Researcher: This site mixes oily side chains with charged groups and exposed backbone, so a binder has to cover the first without stranding the others. The target is a bacterial Rrf2 family transcriptional regulator, and the binder is a 75-residue miniprotein with two helices.

Target sequence: MRGSVIKRDTDYALWSLAYMADFPKGQVFGLGSLGRKRQVSTLFLRKIFQKLAKKKIVISHRGRYGGFSLAHLAKDVSIRSIVEAVQGPIVFNRCLTGKYQCPKERTCVLKKCFAKMQSSFVNQLSQFTLASLQGERVA

Starting binder: GRRISRIIRRLRKYYREISRLADKLQEGVLKRMRKQGASEEEIEDYKDLFDDFEYHMDDVFETLLRILRRIRRQQ

Backbone model:
């Protein structure tokens, strides 16, 4: 059975960050509260948020009342950067992973076409940001 | 919200366009291979590559739609 290209970790990362983006940038969120709202363990979310922190999408705050906050304004955080921080590059075909040797690579015109189509899609994700995911606010 | 609905609409439009292009590419490549005398085994190998690409393209699109709809639902 084929696995999903967009991994579960990335799903929950997007969901969590979108929620955080509806609050002031400096607000700190504990993994316990984020986990309860998403019905996942603190351990699962810690793995995800450590990756996000390594790529400086979030800031880790130590201590008893610590947690994570957004490192940038929501408009400056692309959906592509979130996906790549959590799971690495988006790849549609094994031919494009760099780890698979296609038996027909020498004559395979499809690899270039697949790479171009994949790149086009990834570029679309670069144009959407966390601000694109924010709820409408009535001030 | 309206922002997420706009993203969903743009992704659907893009997905339709790229799916059409992928279908036309497949048709053209397979037709050329048959004209050049490719074996049925070679034709099936290329069909498998197209199927793999289309499967994952569909999966990415549907997965992203599912995620975006979930986020919208909670606003």
């Amino acid at each position: 059975m084929r696995g999903s290209v967009i991994k579960r970790d990335t799903d929950y990362a997007l969901w969590s960050l979108a929620y955080m983006a509806d609050f002031p940038k400096g607000q700190v969120f504990g993994l316990g509260s984020l986990g309860r709202k998403r019905q996942v363990s603190t351990l699962f979310l810690r793995k995800i948020f450590q990756k996000l922190a390594k790529k400086k999408i979030v800031i880790s705050h130590r201590g008893r009342y610590g947690g994570f906050s957004l490192a940038h304004l929501a408009k400056d955080v692309s959906i592509r950067s979130i996906v790549e921080a959590v799971q690495g590059p988006i790849v549609f075909n094994r031919c494009l992973t760099g780890k698979y040797q296609c038996p027909k690579e020498r004559t395979c015109v499809l690899k270039k076409c697949f790479a171009k189509m994949q790149s086009s899609f990834v570029n679309q994700l670069s144009q959407f940001t966390l601000a694109s995911l924010q709820g409408e606010r009535v001030a | 919200g309206r922002r997420i609905s706009r993203i969903i609409r743009r992704l659907r439009k893009y997905y339709r366009e790229i799916s059409r292009l992928a279908d036309k590419l497949q048709e053209g490549v397979l037709k050329r291979m048959r004209k050049q005398g490719a074996s049925e085994e070679e034709i099936e190998d290329y069909k498998d590559l197209f199927d793999d690409f289309e499967y994952h393209m569909d999966d990415v699109f549907e997965t992203l739609l599912r995620i975006l709809r979930r986020i919208r639902r909670q606003q």

Modeller: All the structures and outcomes here are computed predictions, untested by experiment. Each candidate is compared with the template, the best design so far. Substituted residues are always the binder's, and the residues they touch are the target's.

Researcher: Take glutamate in place of Asp45, a second-helix residue with no steady target contact. Is the binder predicted to become less sticky?

Modeller: No, about equally sticky, so the template stays. Glu45 hydrogen-bonds to the target's Tyr100, while binder Leu25 loses touch with Leu110. A polar contact at an exposed edge probably offers little over contact with water.

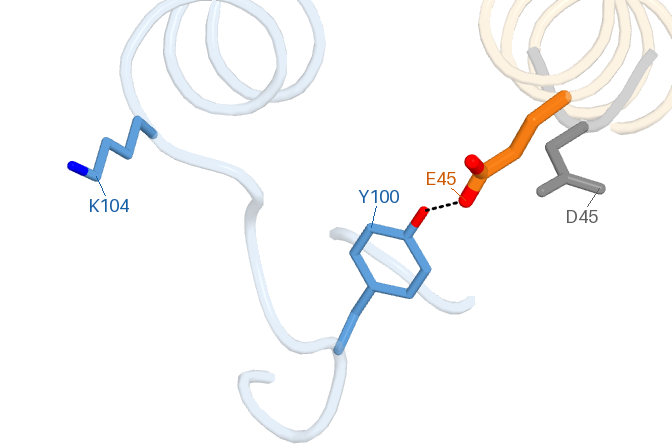
Glutamate in place of Asp45 near target Tyr100 and Lys104, with the old side chain gray, the new one orange and the target blue. These views use one predicted model apiece and draw its polar contacts as dashes; only those that persist from model to model count as bonds in the text.

Researcher: Now tyrosine in place of Arg2, aspartate in place of Val60 and valine in place of Thr63. Arg2 touches the target's Glu136, Val60 sits against Val5, Ile6, Phe92 and Phe121, and Thr63 meets Ile6. Weaker or stronger in the prediction?

Modeller: Much weaker. Tyr2 only grazes Glu136, and Val63 keeps Ile6. Asp60 hydrogen-bonds to Ser4 and nearby backbone but loses Phe121. Burying a charge among oily groups may cost more than those bonds repay, though the three effects cannot be separated.

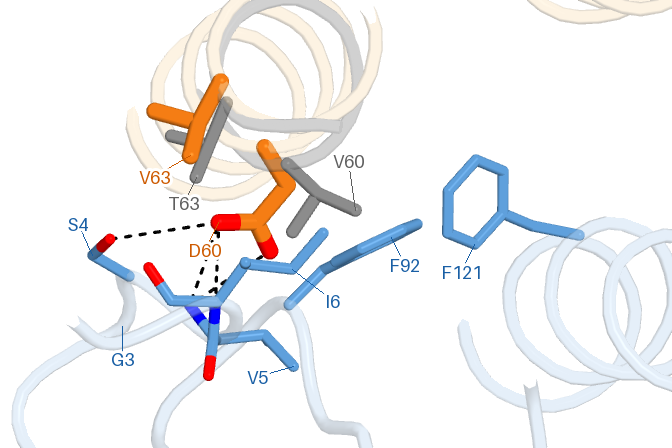
Aspartate in place of Val60 and valine in place of Thr63, with target Ser4, Val5, Ile6, Phe92 and Phe121.

Researcher: Consider histidine in place of Asp45, asparagine in place of Phe53 and glutamine in place of Arg70. Phe53 covers the target's Phe92, Asn93, Phe114 and Met117, while Arg70 pairs with Asp11 and touches Trp15. Tell me whether predicted affinity rises or falls.

Modeller: Neither; it is about unchanged, and the template stays. Asn53 keeps only Phe114, His45 touches Pro103 and Lys104, and Gln70 hydrogen-bonds to Arg38. Binder Ala22 and Leu49 pick up Met117 and Phe114, which may compensate for the missing ring.

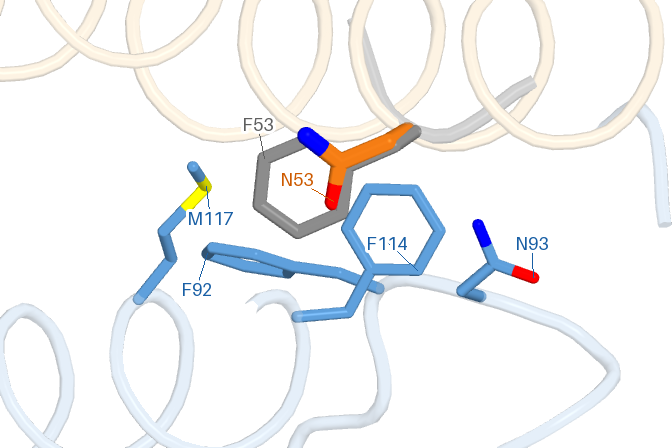
Asparagine in place of Phe53, with target Phe92, Asn93, Phe114 and Met117.

Researcher: Tyr55 leans on the target's Arg2. Comment on whether glutamate in place of Tyr55 favours or disfavours modelled binding.

Modeller: It does neither, and is not kept. Glu55 finds no steady partner despite the nearby arginine, and binder Thr63 gains a hydrogen bond to Ser4. The tyrosine contact seems dispensable.

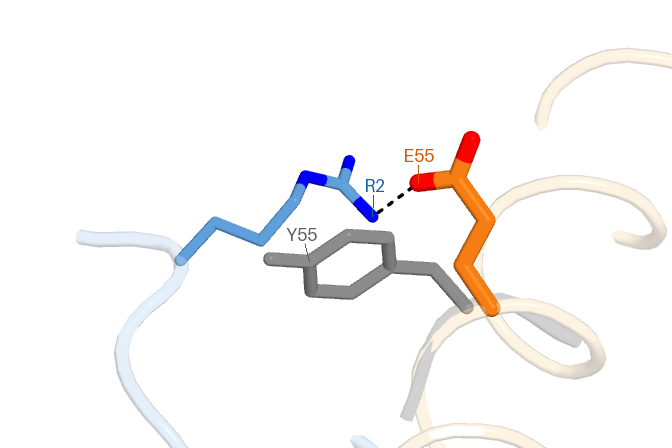
Glutamate in place of Tyr55, with target Arg2.

Researcher: What about threonine in place of Arg3, isoleucine in place of Phe53 and isoleucine in place of Val60? Arg3 hydrogen-bonds to the target's Ala131 backbone and Gln134; the others occupy the oily patch around Phe92. Is the binder expected to be less sticky?

Modeller: Yes, far less. Thr3 just brushes Ser132, Ile53 keeps only Asn93 and Phe114, and Ile60 retains valine's partners. Crowding at position 60 is possible, but asparagine is tolerated at 53 with even less contact, and the contacts leave the cause unclear.

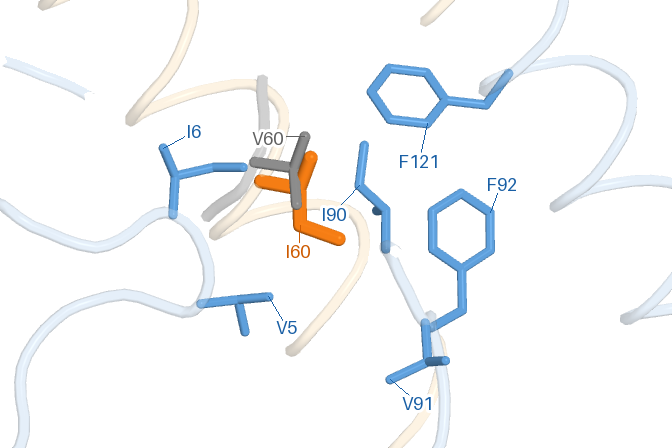
Isoleucine in place of Val60, with target Val5, Ile6, Phe92 and Phe121.

Researcher: Next, histidine in place of Phe53, beside the target's Phe92 and Phe114, and glutamine in place of Leu64, which rests on Phe121 and Leu125. Weaker or stronger, as computed?

Modeller: Much weaker, with no reliable bound arrangement. Since position 53 can accept a polar residue, I suspect the amide placed in the oily seat of Leu64, but that substitution never appears alone.

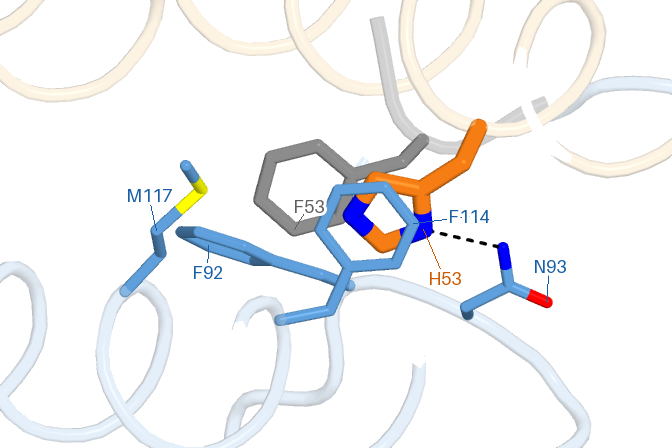
Histidine in place of Phe53, with target Phe92, Asn93, Phe114 and Met117.

Researcher: On the first helix, Tyr14 touches the target's Ser120, Phe121 and Gln124, hydrogen-bonding to Ser120 and nearby backbone. With glutamine in place of Tyr14, is affinity predicted to be gained or lost?

Modeller: Gained, and this becomes the template. Gln14 hydrogen-bonds to Gln124 and to both the side chain and backbone of Ser120, while still touching Phe121. Binder Arg10 also reaches Gln127, and Ala22 meets Met117. A slimmer amide that both donates and accepts hydrogen bonds seems to suit this partly polar spot.

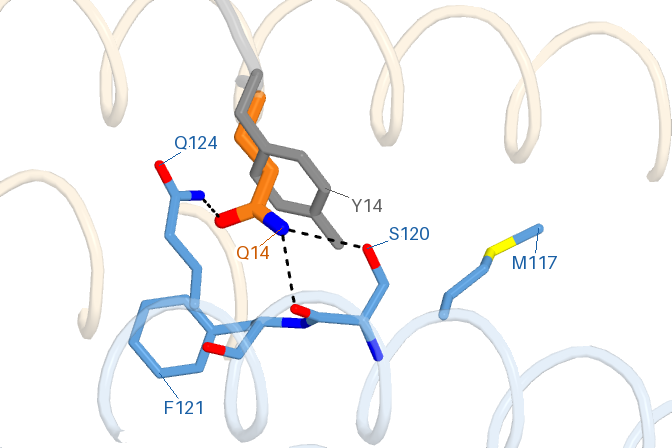
Glutamine in place of Tyr14, with target Met117, Ser120, Phe121 and Gln124.

Researcher: Take proline in place of Arg3, isoleucine in place of His56 and threonine in place of Val60. Arg3 bonds to the target's Ala131 and Gln134 but lies near the like-charged Arg137. His56 touches Val5 and bonds to the Phe92 backbone, and Val60 lies between Ile6 and Phe121. Does this favour or disfavour predicted binding?

Modeller: It favours binding, and all three are carried forward. Pro3 rests on Ser132, Ile56 touches Phe92, and Thr60 keeps valine's partners while bonding to the Val5 backbone. Binder Ile4 gains a backbone hydrogen bond with Ser132, although Gln14 loses its bonds to Ser120. Relieved repulsion and a valine-sized hydrogen-bonding group could both help; the credit belongs to the set.

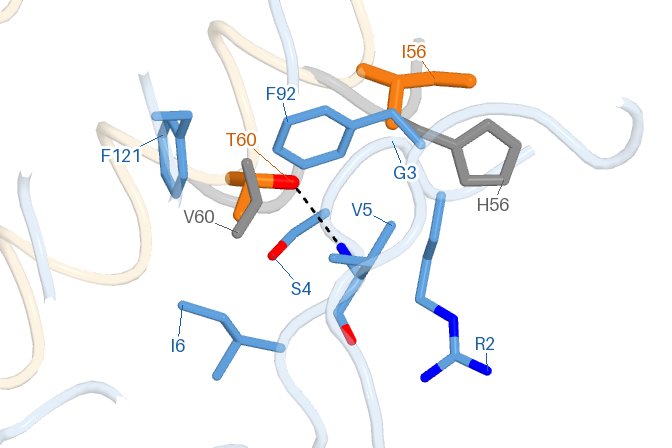
Threonine in place of Val60 and isoleucine in place of His56, with target Ser4, Val5, Ile6, Phe92 and Phe121.

Researcher: Now arginine in place of Ile7, which touches the target's Phe128 and Ser132, and lysine in place of Arg70, the partner of Asp11. Does the modelled binder become less sticky?

Modeller: Yes, much less. Lys70 preserves the salt bridge and Arg7 still touches Phe128, but the binder shifts and its Ile4 loses the backbone bond to Ser132. A long charged chain may fit poorly where compact isoleucine sits.

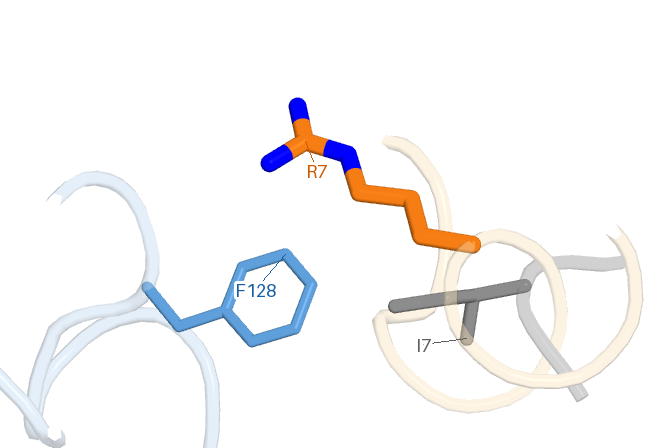
Arginine in place of Ile7 beside target Phe128, with the old binder laid onto the new pose.

Researcher: Consider tyrosine in place of Met57, which touches the target's Phe92, Met117 and Phe121, and lysine in place of Ile67, which touches Asp11 and Leu14. Weaker or stronger in the prediction?

Modeller: Much weaker. Tyr57 keeps those neighbours and bonds to the Met117 backbone. Lys67 forms a salt bridge with Asp11 but gives up Leu14. The new polar links apparently fail to offset lost oily contact or added bulk.

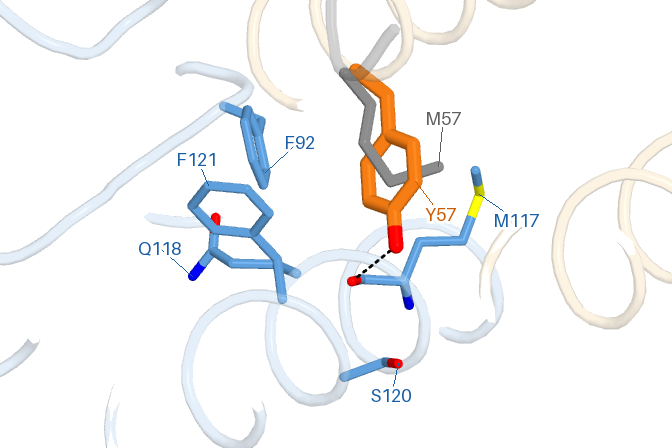
Tyrosine in place of Met57, with target Phe92, Met117 and Phe121.

Researcher: Next come leucine in place of Tyr15, glutamine in place of Leu21 and tryptophan in place of Met57. Tyr15 touches the target's Phe121, Leu21 touches Lys116, and Met57 lies by Phe92, Met117 and Phe121. Tell me whether predicted affinity rises or falls.

Modeller: It falls. Leu15 and Gln21 make no steady target contact, and Trp57 reaches only the partners methionine already has. The larger ring seems not to make up for what is lost.

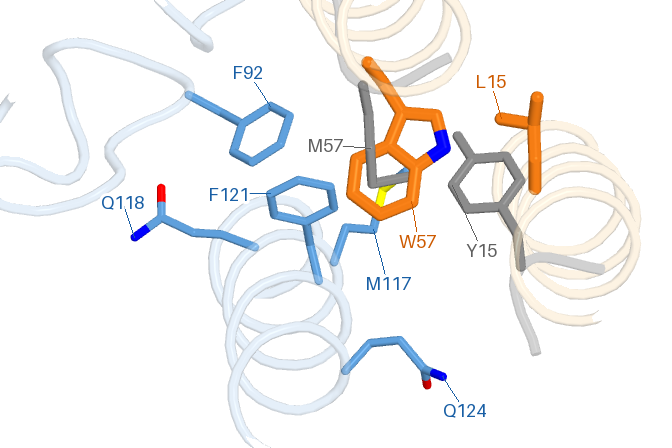
Tryptophan in place of Met57 and leucine in place of Tyr15, with target Phe92, Met117 and Phe121.

Researcher: Comment on serine in place of Arg2, leucine in place of Ile18 and aspartate in place of Met57. Arg2 touches the target's Glu136, Ile18 meets Ser120 and Gln124, and Met57 has its oily neighbours. Is modelled binding favoured?

Modeller: It is strongly disfavoured, and no dependable complex emerges. A carboxylate between the target's Phe92 and Phe121 is the likeliest problem, as it would shed water without finding a countercharge, though the other substitutions may contribute.

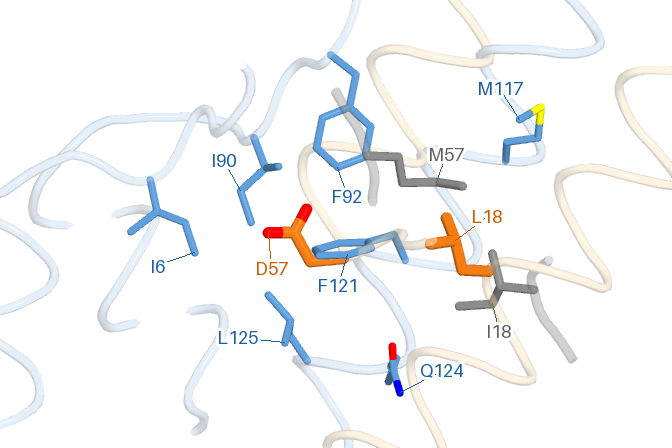
Leucine in place of Ile18 and aspartate in place of Met57, laid onto the earlier pose, with target Phe92, Met117, Phe121 and Gln124.

Researcher: Take lysine in place of Ile7, threonine in place of Ile18 and threonine in place of Ile71. In order, these isoleucines touch the target's Phe128 and Ser132; Ser120 and Gln124; and Leu14, Trp15 and Ala18. Is the binder expected to be less sticky?

Modeller: Yes, far less. The binder shifts, and Lys7 leaves Phe128 for the backbone of Ala131 and Gln134. Thr18 keeps only Gln124, and Thr71 loses its predecessor's partners. Stripping oily anchors from both helices probably unseats it.

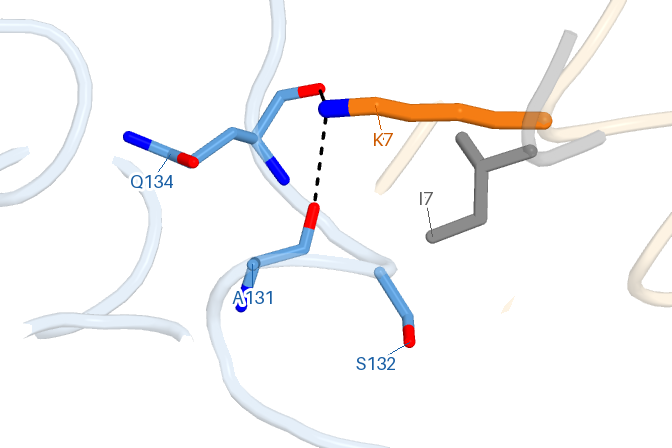
Lysine in place of Ile7, with target Ala131, Ser132 and Gln134 and the old binder laid onto the new pose.

Researcher: Now isoleucine in place of Pro3, which rests on the target's Ser132, and proline in place of Arg70, which pairs with Asp11. Weaker or stronger, as computed?

Modeller: Much weaker, with no trustworthy placement. Glutamine is tolerated at 70 without the salt bridge, so I suspect the backbone. Proline lacks the amide hydrogen a helix needs beyond its first turn, so it can suit position 3 yet disrupt position 70.

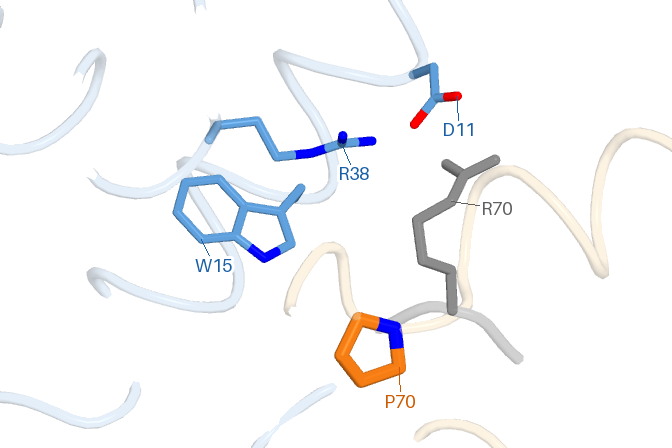
Proline in place of Arg70, laid onto the earlier pose, with target Asp11, Trp15 and Arg38.

Researcher: Consider leucine in place of Ala22, which touches the target's Met117, and serine in place of Thr63, which touches Ile6 and bonds to Ser4. Is affinity predicted to be gained or lost?

Modeller: Gained, and both join the template. Leu22 reaches Phe114 as well as Met117, while Ser63 keeps only Ile6. Binder Leu11 picks up Phe121, and Arg10 bonds to Gln127 again. Leucine plausibly fills oily space that alanine leaves open, although the serine may also matter.

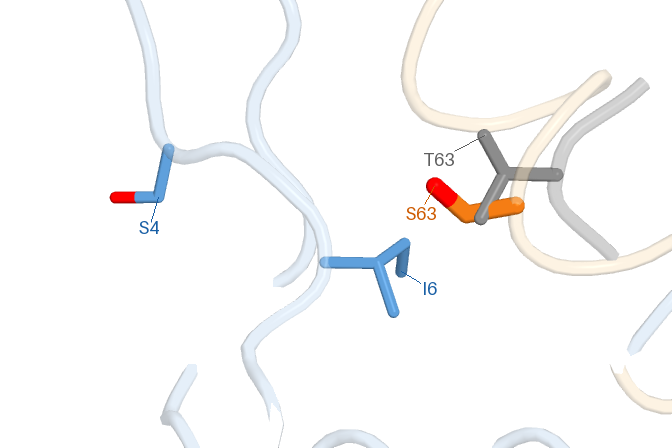
Serine in place of Thr63, with target Ser4 and Ile6.

Researcher: Next, glycine in place of Arg10, leucine in place of Phe53 and proline in place of Arg70. Arg10 meets the target's Gln127 and Phe128, Phe53 covers Phe92, Phe114 and Met117, and Arg70 meets Asp11 and Trp15. Does this favour or disfavour predicted binding?

Modeller: It strongly disfavours binding. The binder shifts, Gly10 and Pro70 have no steady partners, and Leu53 touches Cys113 and Phe114. Glycine and proline both tend to destabilise helices, and here each helix receives one.

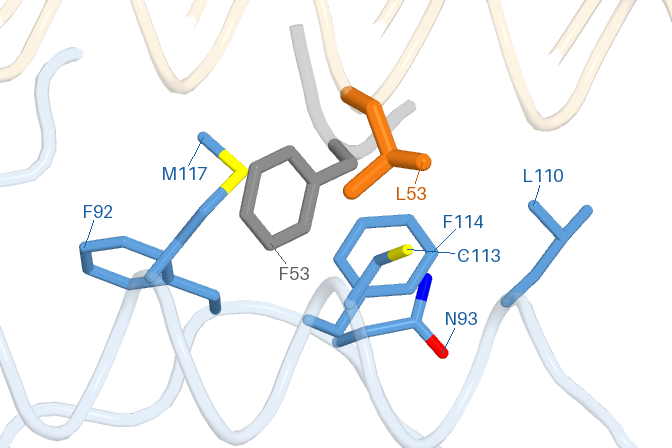
Leucine in place of Phe53, with target Phe92, Cys113, Phe114 and Met117.

Researcher: What about tyrosine in place of Arg10, leucine in place of Tyr55 and arginine in place of Ile67? The originals touch the target's Gln127 and Phe128; Arg2; and Asp11 and Leu14. Does the modelled binder become less sticky?

Modeller: Yes, much less, and it finds no convincing position. As with lysine, a charge at 67 may spoil the contact with Leu14, though losing binder Arg10 could also hurt.

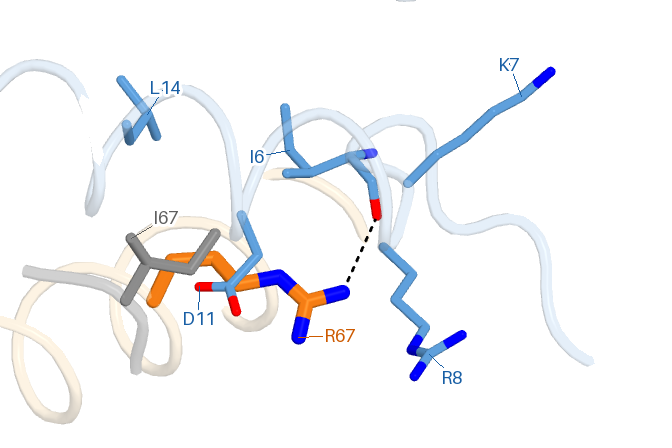
Arginine in place of Ile67, with target Arg8, Asp11 and Leu14.

Researcher: Take phenylalanine in place of Leu25, arginine in place of Tyr46 and glutamate in place of Asp52. Leu25 touches the target's Leu110 and Cys113, Tyr46 lies on Arg106, Thr107 and Leu110, and Asp52 meets Met1 and pairs with Arg2. Weaker or stronger in the prediction?

Modeller: Neither, so the template stays. Phe25 adds Phe114 and Met117, Arg46 only skims tyrosine's partners, and Glu52 moves the salt bridge to Arg94. The gains and losses may simply cancel.

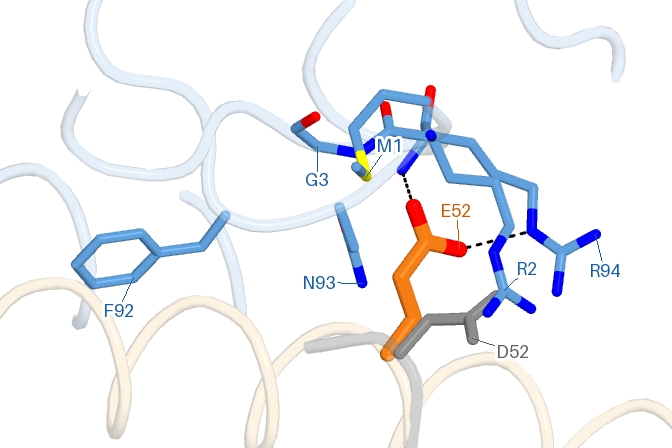
Glutamate in place of Asp52, with target Met1, Arg2, Asn93 and Arg94.

Researcher: Now glutamate in place of Arg10, arginine in place of Gln14 and glycine in place of Asp52. These currently bond to the target's Gln127; Ser120 and Gln124; and Met1 and Arg2. Tell me whether predicted affinity rises or falls.

Modeller: It falls. Glu10 keeps Phe128 but loses Gln127, and Arg14 keeps Ser120 but loses Phe121 and the bond to Gln124. Gly52 has no salt bridge, and binder Tyr55 and Ile56 lose the target's Arg2. Several modest losses probably add up.

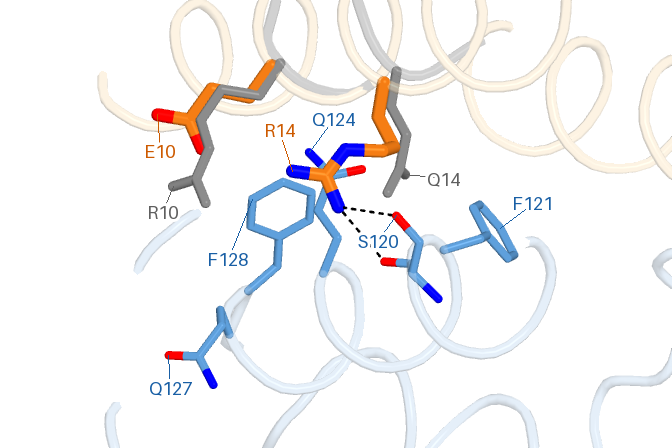
Arginine in place of Gln14 and glutamate in place of Arg10, with target Ser120, Phe121, Gln124, Gln127 and Phe128.

Researcher: Which design is best overall, and what does this target want?

Modeller: The best carries Pro3, Gln14, Leu22, Ile56, Thr60 and Ser63. Its predicted binding is far better than the starting binder's, with a confidently modelled interface.

Final binder: GRPISRIIRRLRKQYREISRLLDKLQEGVLKRMRKQGASEEEIEDYKDLFDDFEYIMDDTFESLLRILRRIRRQQ

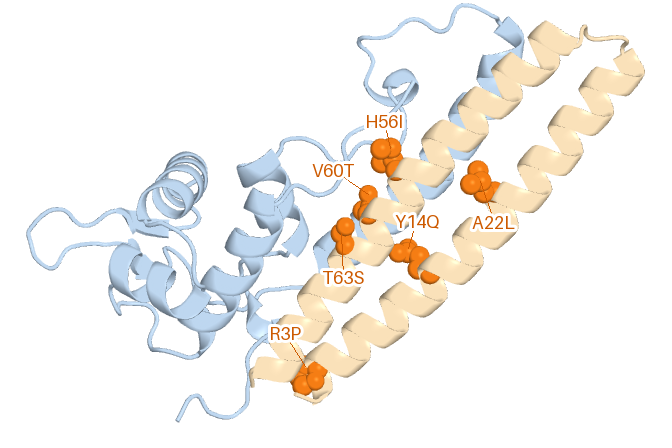
The final complex, with the target pale blue, the binder pale orange and the side chains that differ from the start as orange spheres.

Modeller: The predictions favour oily side chains along both binder helices. Ile7 covers the target's Phe128, Leu22 meets Phe114 and Met117, Met57 touches Phe92, and Leu64 covers Phe121 and Leu125. Ile67 and Ile71 hold the patch around the target's Leu14 and Trp15.

Where the surface turns polar, they favour modest hydrogen-bonding groups: binder Gln14 beside the target's Ser120 and Gln124, and Thr60 near its exposed N-terminal backbone. Only the glutamine's benefit is seen in isolation. Binder positions 45 and 55 look permissive.

Candidates fare poorly with charges at binder positions 7, 57, 60 or 67, bulky rings at 57, or glycine or proline well inside a helix, though always alongside other substitutions. In these predictions, a new hydrogen bond or salt bridge seldom repays the loss of a well-fitted oily contact.